Binding along the strands of an L,D-transpeptidase

A tryptophan on a helix, its broad indole ring suited to nonpolar packing, marked this site on an L,D-transpeptidase from Chloroflexota. Nearby strands offered backbone hydrogen bonds to an 84-residue minibinder.

Target sequence: MVKEFIVSTGLPGTPTVQGVFRMWVRVRVQTMSGGNRASGTYYSLPNVEWVQYFYEDYSFHGTYWHNNFGHPMSHGCVNMRNEDAEWLFKWAMPEWDGERDWLRTDDANATLVYIHE

Starting binder: LRELPEDADLLQSPDRAGARSPGAVSVLIARDPEVRRELLAELRRAFAAEGLAFEPGRPLESRRRRRLLRRVIRRFVRRLRARQ

Predicted starting complex, target first:
Amino acid sequence: MVKEFIVSTGLPGTPTVQGVFRMWVRVRVQTMSGGNRASGTYYSLPNVEWVQYFYEDYSFHGTYWHNNFGHPMSHGCVNMRNEDAEWLFKWAMPEWDGERDWLRTDDANATLVYIHE
Amino acid sequence: LRELPEDADLLQSPDRAGARSPGAVSVLIARDPEVRRELLAELRRAFAAEGLAFEPGRPLESRRRRRLLRRVIRRFVRRLRARQ
Repeated sequence: MVKEFIVSTGLPGTPTVQGVFRMWVRVRVQTMSGGNRASGTYYSLPNVEWVQYFYEDYSFHGTYWHNNFGHPMSHGCVNMRNEDAEWLFKWAMPEWDGERDWLRTDDANATLVYIHE
Repeated sequence: LRELPEDADLLQSPDRAGARSPGAVSVLIARDPEVRRELLAELRRAFAAEGLAFEPGRPLESRRRRRLLRRVIRRFVRRLRARQ
């Protein structure tokens, strides 16, 4: 089956990494923060939903703060509409019970993700 | 429950329909443990045949490695679809 989403990936200076990765940590909702106040790149985004990490702090996640999908927007994450991120989260982890705040999956059991542009 | 080909549940990228679309990504998701093992084994064999090591969880920064990966993935997906 094929499911297609219009997403936003990393900006040219911070491109989304390519390769084969594991979705090793999933988080229902979290505050995402990063950057550096000294360089003016600091950001803090509360209530980011349907987060699935695949490489370091890069993830697929819901995105409420912009509507510019189809264009690069992020610092490396894959920005998805919340409804699309919810679909992917539930589909990729059918064993999620709806109650956990987060789940870490061992390498042997982690869903594989192939990312390319 | 989805009526998908077992464990070929992909986000097919619009790259087949719009290869020039900025922000498009192709996501292959392999949920079935057997499919994951088969894919990894095939990737390791194909990379070794080129004198290269393969390990998931690392960004592929060379064009050669990315091209090889894409070729193997396409072949693997074609085989999965043929199984039905």

Each design made substitutions in the parent, the best binder up to that point. All structures and outcomes were computed predictions about the interface, not measurements.

Scoring of leucine 11 to valine with arginine 58 to alanine placed the design level with the parent. Val11 traded leucine's packing against target Phe5 and Leu88 for a backbone hydrogen bond to Phe5. Position 58 only grazed the target in either form.

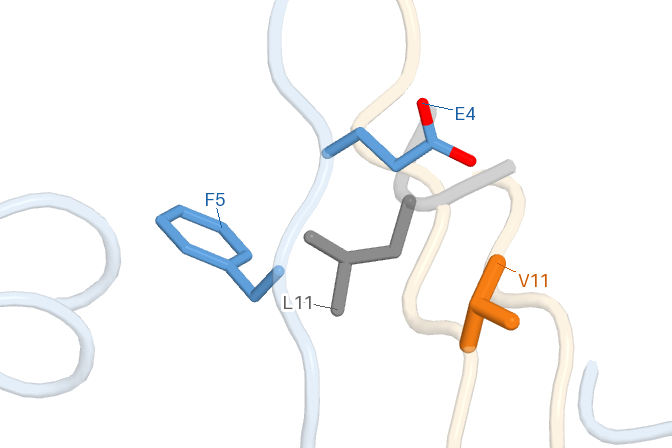
Leucine 11 to valine near target Glu4 and Phe5, the old binder overlaid on the new pose, with the old side chain gray, the new orange and target residues blue. The close-ups each come from a single predicted structure, whose polar contacts are dashed; the text goes by what most predictions agree on, which may be fewer bonds.

Arginine 31 to tryptophan brought essentially no change in predicted affinity. The ring still lay against target Trp91, although arginine's hydrogen bond to that residue's backbone disappeared and the binder shifted.

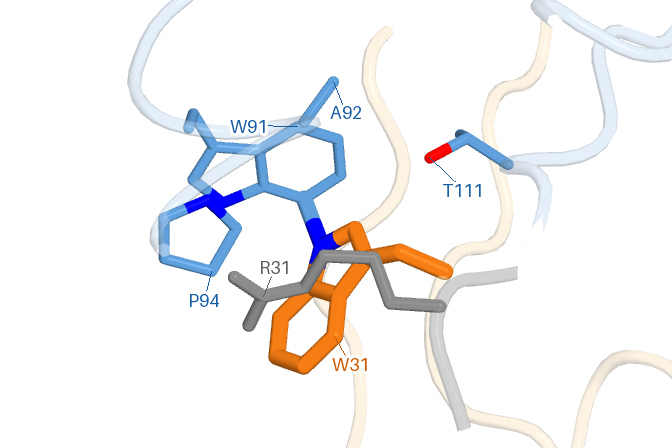
Arginine 31 to tryptophan near target Trp91, Ala92 and Pro94.

With arginine 2 to tyrosine and aspartate 9 to methionine, the modelled binder held the target about as firmly. Position 2 made no lasting contact. Met9 reached beyond target Trp91 to Phe5, Trp87 and Leu88, a natural setting for a hydrophobic chain, yet without evident benefit.

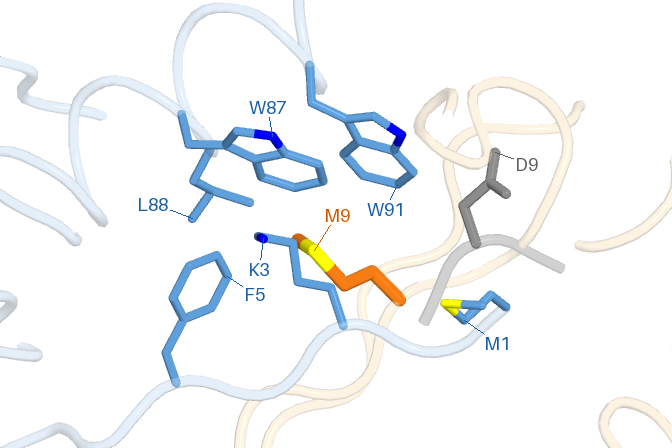
Aspartate 9 to methionine near target Phe5, Trp87, Leu88 and Trp91.

Scoring of serine 21 to threonine with alanine 24 to glycine placed the design above the parent, which it replaced. Neither position engaged the target appreciably, so the effect was probably indirect. Binder Asp9 and Gln12 gained hydrogen bonds to the backbone of target Lys3 and Phe5, respectively.

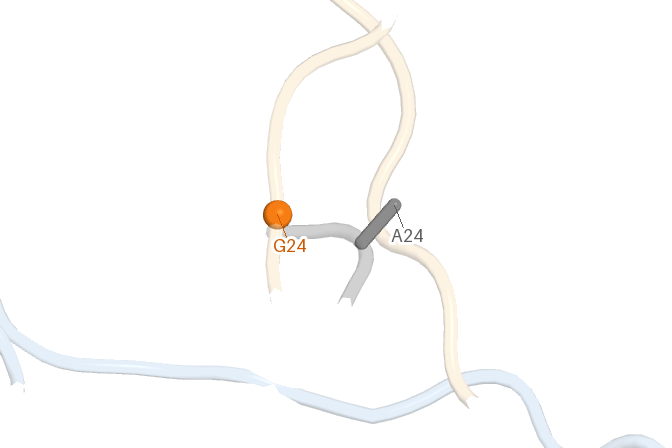
Alanine 24 to glycine, with no target residue near enough to draw.

Serine 26 to valine with leucine 69 to phenylalanine brought a loss in predicted affinity. The larger Phe69 added contact with target His116, but position 26 lost its packing and backbone hydrogen bond there as the binder moved. That strand pairing may have been worth more than the added contact.

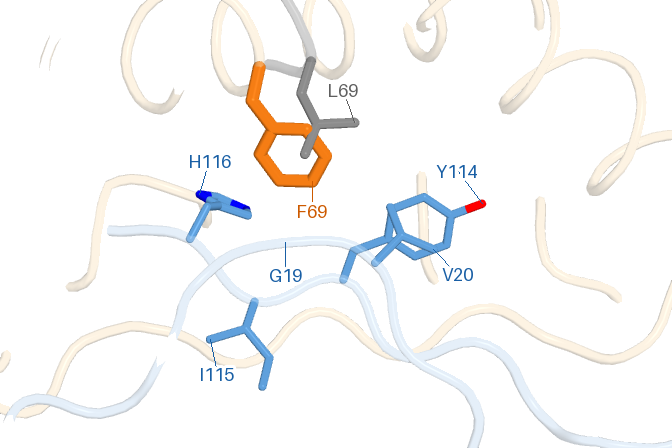
Leucine 69 to phenylalanine near target Gly19, Val20, Tyr114 and His116.

With glutamate 3 to proline and alanine 30 to serine, the modelled binder held the target more firmly and became the parent. The contacts did not explain why: position 3 had no steady partner, and position 30 lost its backbone hydrogen bond to target Leu112.

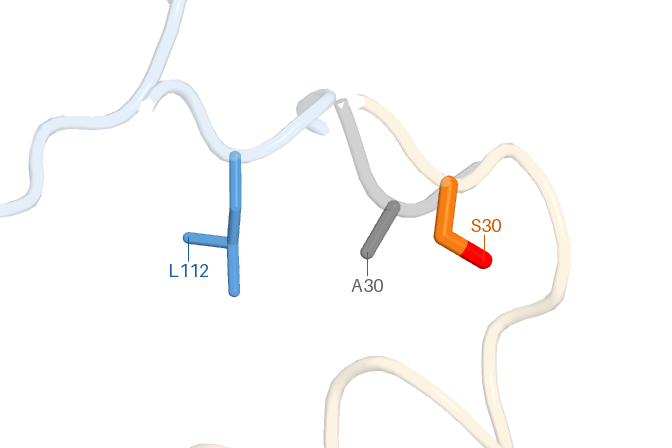
Alanine 30 to serine beside target Leu112.

Scoring of alanine 8 to glycine placed it level with the parent. Alanine had merely brushed target Met1 and Val2, so glycine's lack of contact apparently cost little, though the binder shifted.

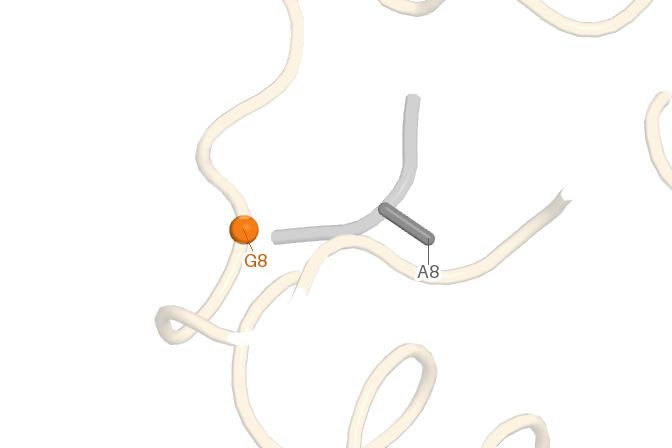
Alanine 8 to glycine, old binder overlaid on the new pose, with no target residue near enough to draw.

Aspartate 15 to asparagine left predicted affinity about unchanged. Aspartate had skimmed target Gly70, whereas the neutral amide hydrogen-bonded to target Thr9. Binder Pro14 meanwhile left target Ile6, perhaps offsetting the new bond.

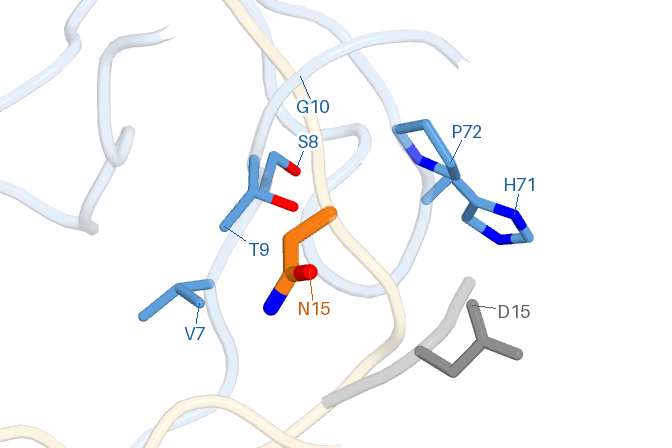
Aspartate 15 to asparagine near target Thr9 and His71, old binder overlaid on the new pose.

With leucine 28 to glycine, the modelled binder held the target far more firmly and became the parent. Side-chain packing against target Tyr114 gave way to a backbone hydrogen bond with it. As the binder resettled, its first strand gained contacts: Ala17 met target Trp91, and Gly18 paired with the backbone of target Lys3 and Phe5. Leu28 had made the same Tyr114 bond in the starting binder, so the benefit probably lay in the wider rearrangement that removing bulk allowed.

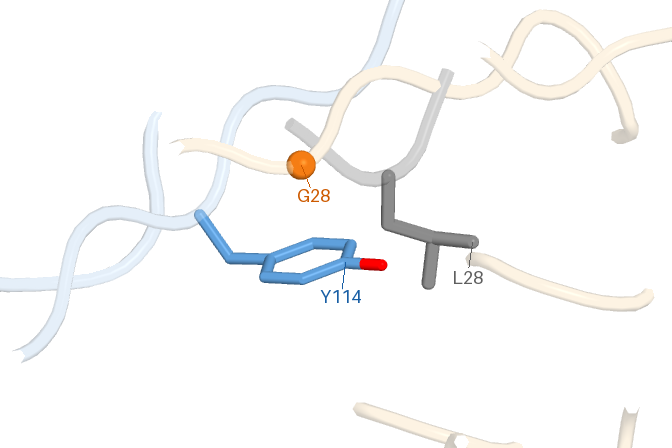
Leucine 28 to glycine beside target Tyr114.

Scoring of isoleucine 73 to arginine placed it far below this parent. Arginine kept the packing against target Tyr114 and His116 and added a hydrogen bond to His116. However, the binder shifted and lost its Ala17 and Gly18 contacts, which seemingly outweighed the local gain.

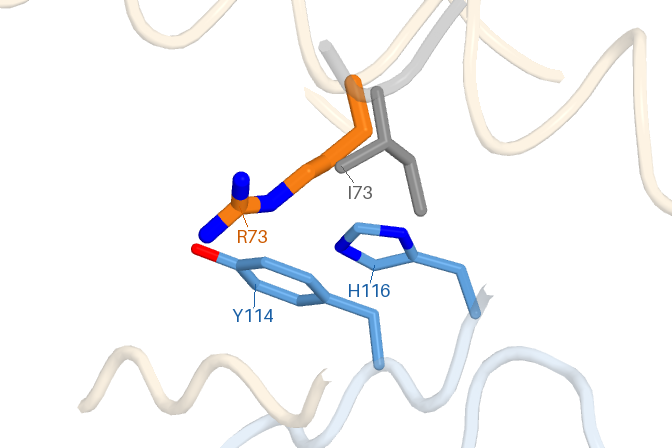
Isoleucine 73 to arginine near target Tyr114 and His116.

Arginine 20 to serine with leucine 69 to arginine brought a large loss in predicted affinity. Ser20 stayed paired with target Phe5 but released Ile6 and Val7, and binder Thr21 lost its hydrogen bonds to target Val7 and Thr9. Arg69 bonded to the backbone of target Gln18 but left His116. Either substitution could have been responsible.

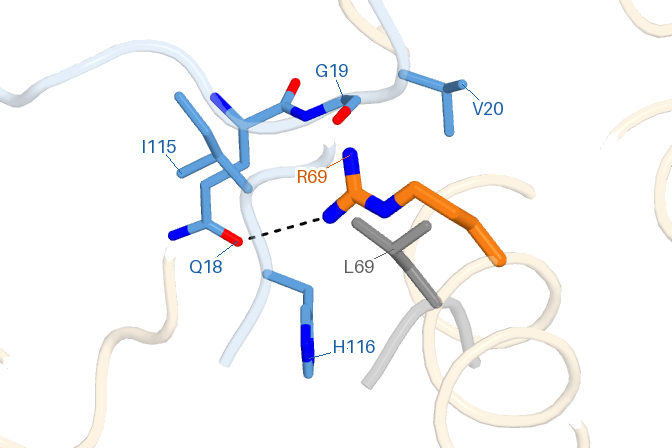
Leucine 69 to arginine near target Gln18, Gly19 and His116.

With proline 14 to arginine and arginine 36 to glutamine, the modelled binder held the target less firmly. Position 14 lost its backbone bond to target Met1, while Gln36 exchanged a hydrogen bond to target Ala108 for others to Arg22 and Ala110. The binder's Ala17 and Gly18 contacts again vanished.

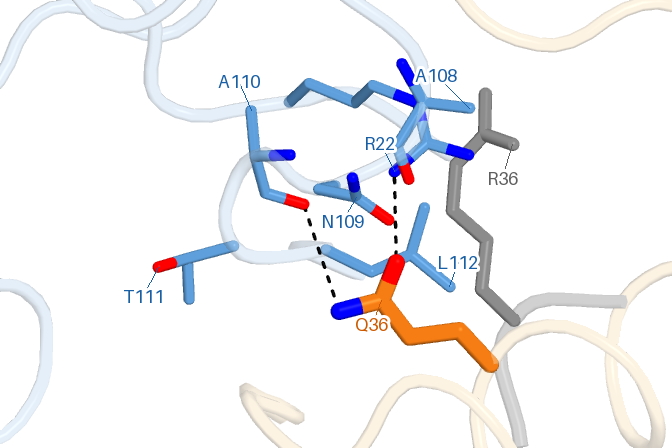
Arginine 36 to glutamine near target Arg22, Ala108, Ala110 and Leu112.

Scoring of serine 13 to leucine with proline 14 to arginine placed the design far below the parent. Unlike the loosely placed serine, Leu13 nestled among hydrophobic target residues Phe5, Val7, Phe60 and Met80. Position 14 switched its backbone pairing from target Met1 to Phe5 and Val7. This loop appeared to displace the binder's first strand, whose Ala17 and Gly18 contacts were lost.

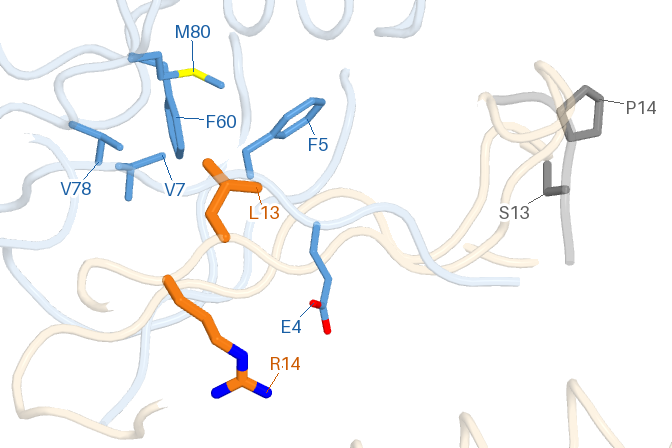
Serine 13 to leucine and proline 14 to arginine near target Phe5, Val7, Phe60 and Met80, old binder overlaid on the new pose.

Arginine 31 to leucine with arginine 58 to asparagine brought a large loss in predicted affinity. Leucine's side chain, unable to donate a hydrogen bond, scarcely reached target Trp91, and the binder's Ala17 and Gly18 contacts broke. Position 58 stayed peripheral, which suggested, without proving, that position 31 mattered more.

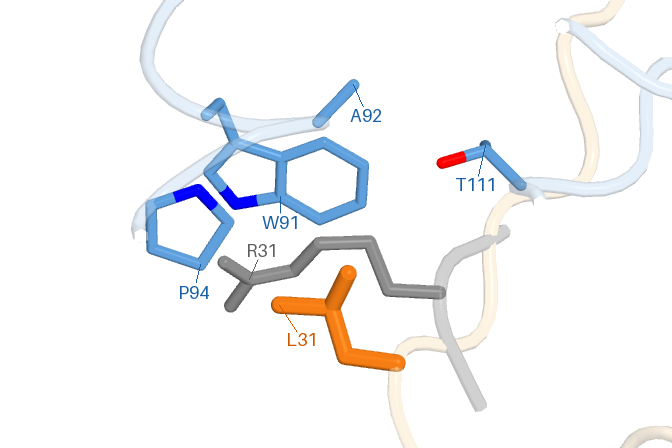
Arginine 31 to leucine near target Trp91 and Ala92.

With leucine 60 to alanine, the modelled binder held the target about as firmly. The hydrogen bond to target Gln18 ran between backbones and survived the shorter side chain.

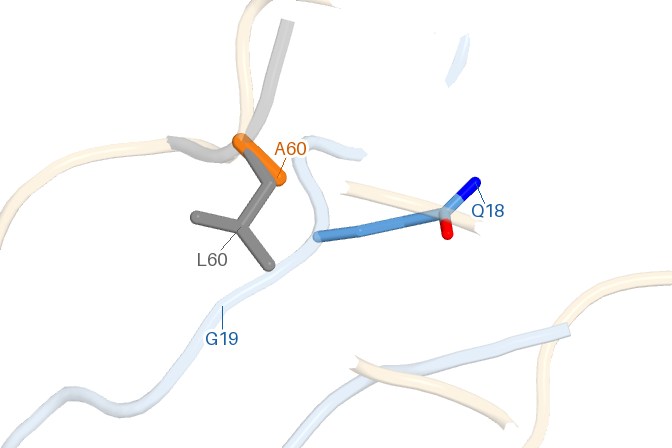
Leucine 60 to alanine near target Gln18 and Gly19.

Scoring of arginine 20 to isoleucine with proline 59 to leucine placed the design below the parent. Leu59 covered target Val17, Phe21 and Tyr55 as proline had. Ile20, like serine earlier, released target Ile6 and Val7, and binder Thr21 again lost its hydrogen bonds, making position 20 the likelier cause.

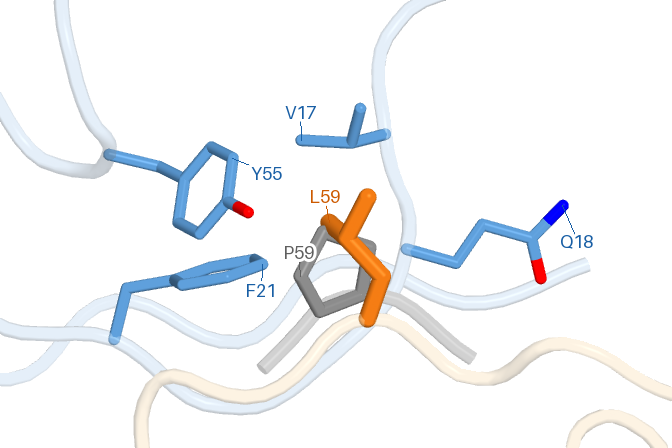
Proline 59 to leucine near target Val17, Phe21 and Tyr55.

Glycine 28 to leucine with serine 30 to alanine brought a large loss in predicted affinity. Leu28 rested against target Tyr114 without the backbone bond, and Ala30 lacked the pairing with target Leu112 that Ser30 made in this parent. Restored bulk at position 28 plausibly unseated the strand.

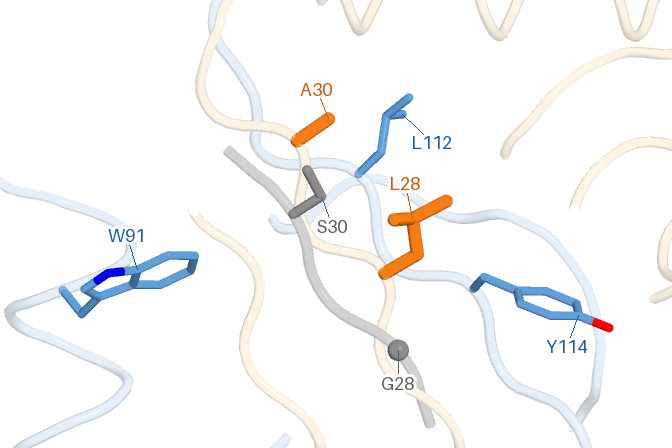
Glycine 28 to leucine and serine 30 to alanine near target Trp91, Leu112 and Tyr114.

With arginine 66 to glutamate and leucine 69 to methionine, the modelled binder held the target far less firmly. Both positions still touched target Gln18, and Met69 retained target Gly19 and His116, so local contacts offered no explanation. Farther away, the shifted binder lost its Ala17 and Gly18 contacts.

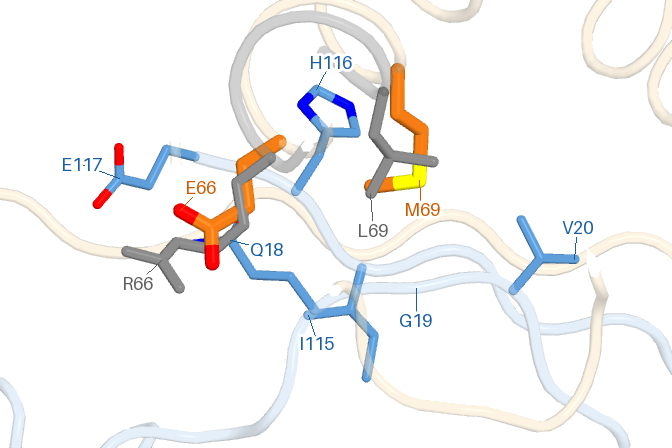
Arginine 66 to glutamate and leucine 69 to methionine near target Gln18, Gly19 and His116.

Scoring of glycine 28 to proline with arginine 31 to histidine placed the design far below the parent. In a different binding arrangement, Pro28 lay against target Trp91, Thr111 and Val113, and His31 touched Trp91 without arginine's hydrogen bond. Proline's constrained backbone and missing amide hydrogen probably disfavored the former pairing with target Tyr114.

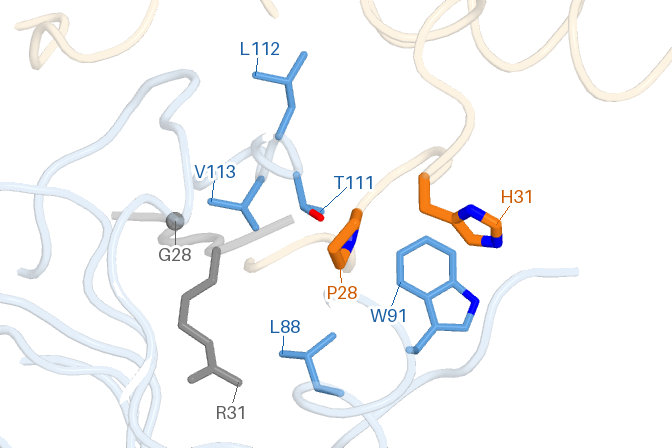
Glycine 28 to proline and arginine 31 to histidine near target Trp91, Thr111 and Val113, old binder overlaid on the new pose.

The best design overall combined glutamate 3 to proline, serine 21 to threonine, alanine 24 to glycine, leucine 28 to glycine and alanine 30 to serine. It ranked far above the starting binder, with a confidently predicted interface.

Final binder: LRPLPEDADLLQSPDRAGARTPGGVSVGISRDPEVRRELLAELRRAFAAEGLAFEPGRPLESRRRRRLLRRVIRRFVRRLRARQ

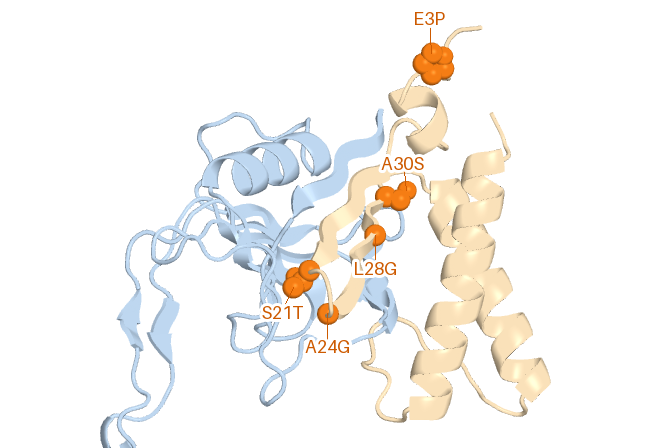
The final complex, target pale blue and binder pale orange, with side chains that differ from the start as orange spheres.

The predictions favored a binder that paired its backbone with two stretches of the target: Gly18 and Arg20 along target Lys3 to Val7, and Ser26, Gly28 and Ser30 along target Leu112 to His116. Glycine in place of leucine at position 28 was the only gain isolated by a single substitution. Paired substitutions supported, less directly, long arginines at 20 and 31, small serines at 26 and 30, and a hydrogen-bonding threonine at 21. Nonpolar binder side chains completed the fit, with Ile29 against target Leu88 and Trp91, Pro59 against target Phe21 and Tyr55, and Leu69 and Ile73 against target His116.

The predictions disfavored arginine at 73, and designs that put leucine or proline at 28 or replaced Pro14, Arg20 or Leu69. Above all, they disfavored new local contacts that came at the expense of the pairing along the binder's first strand.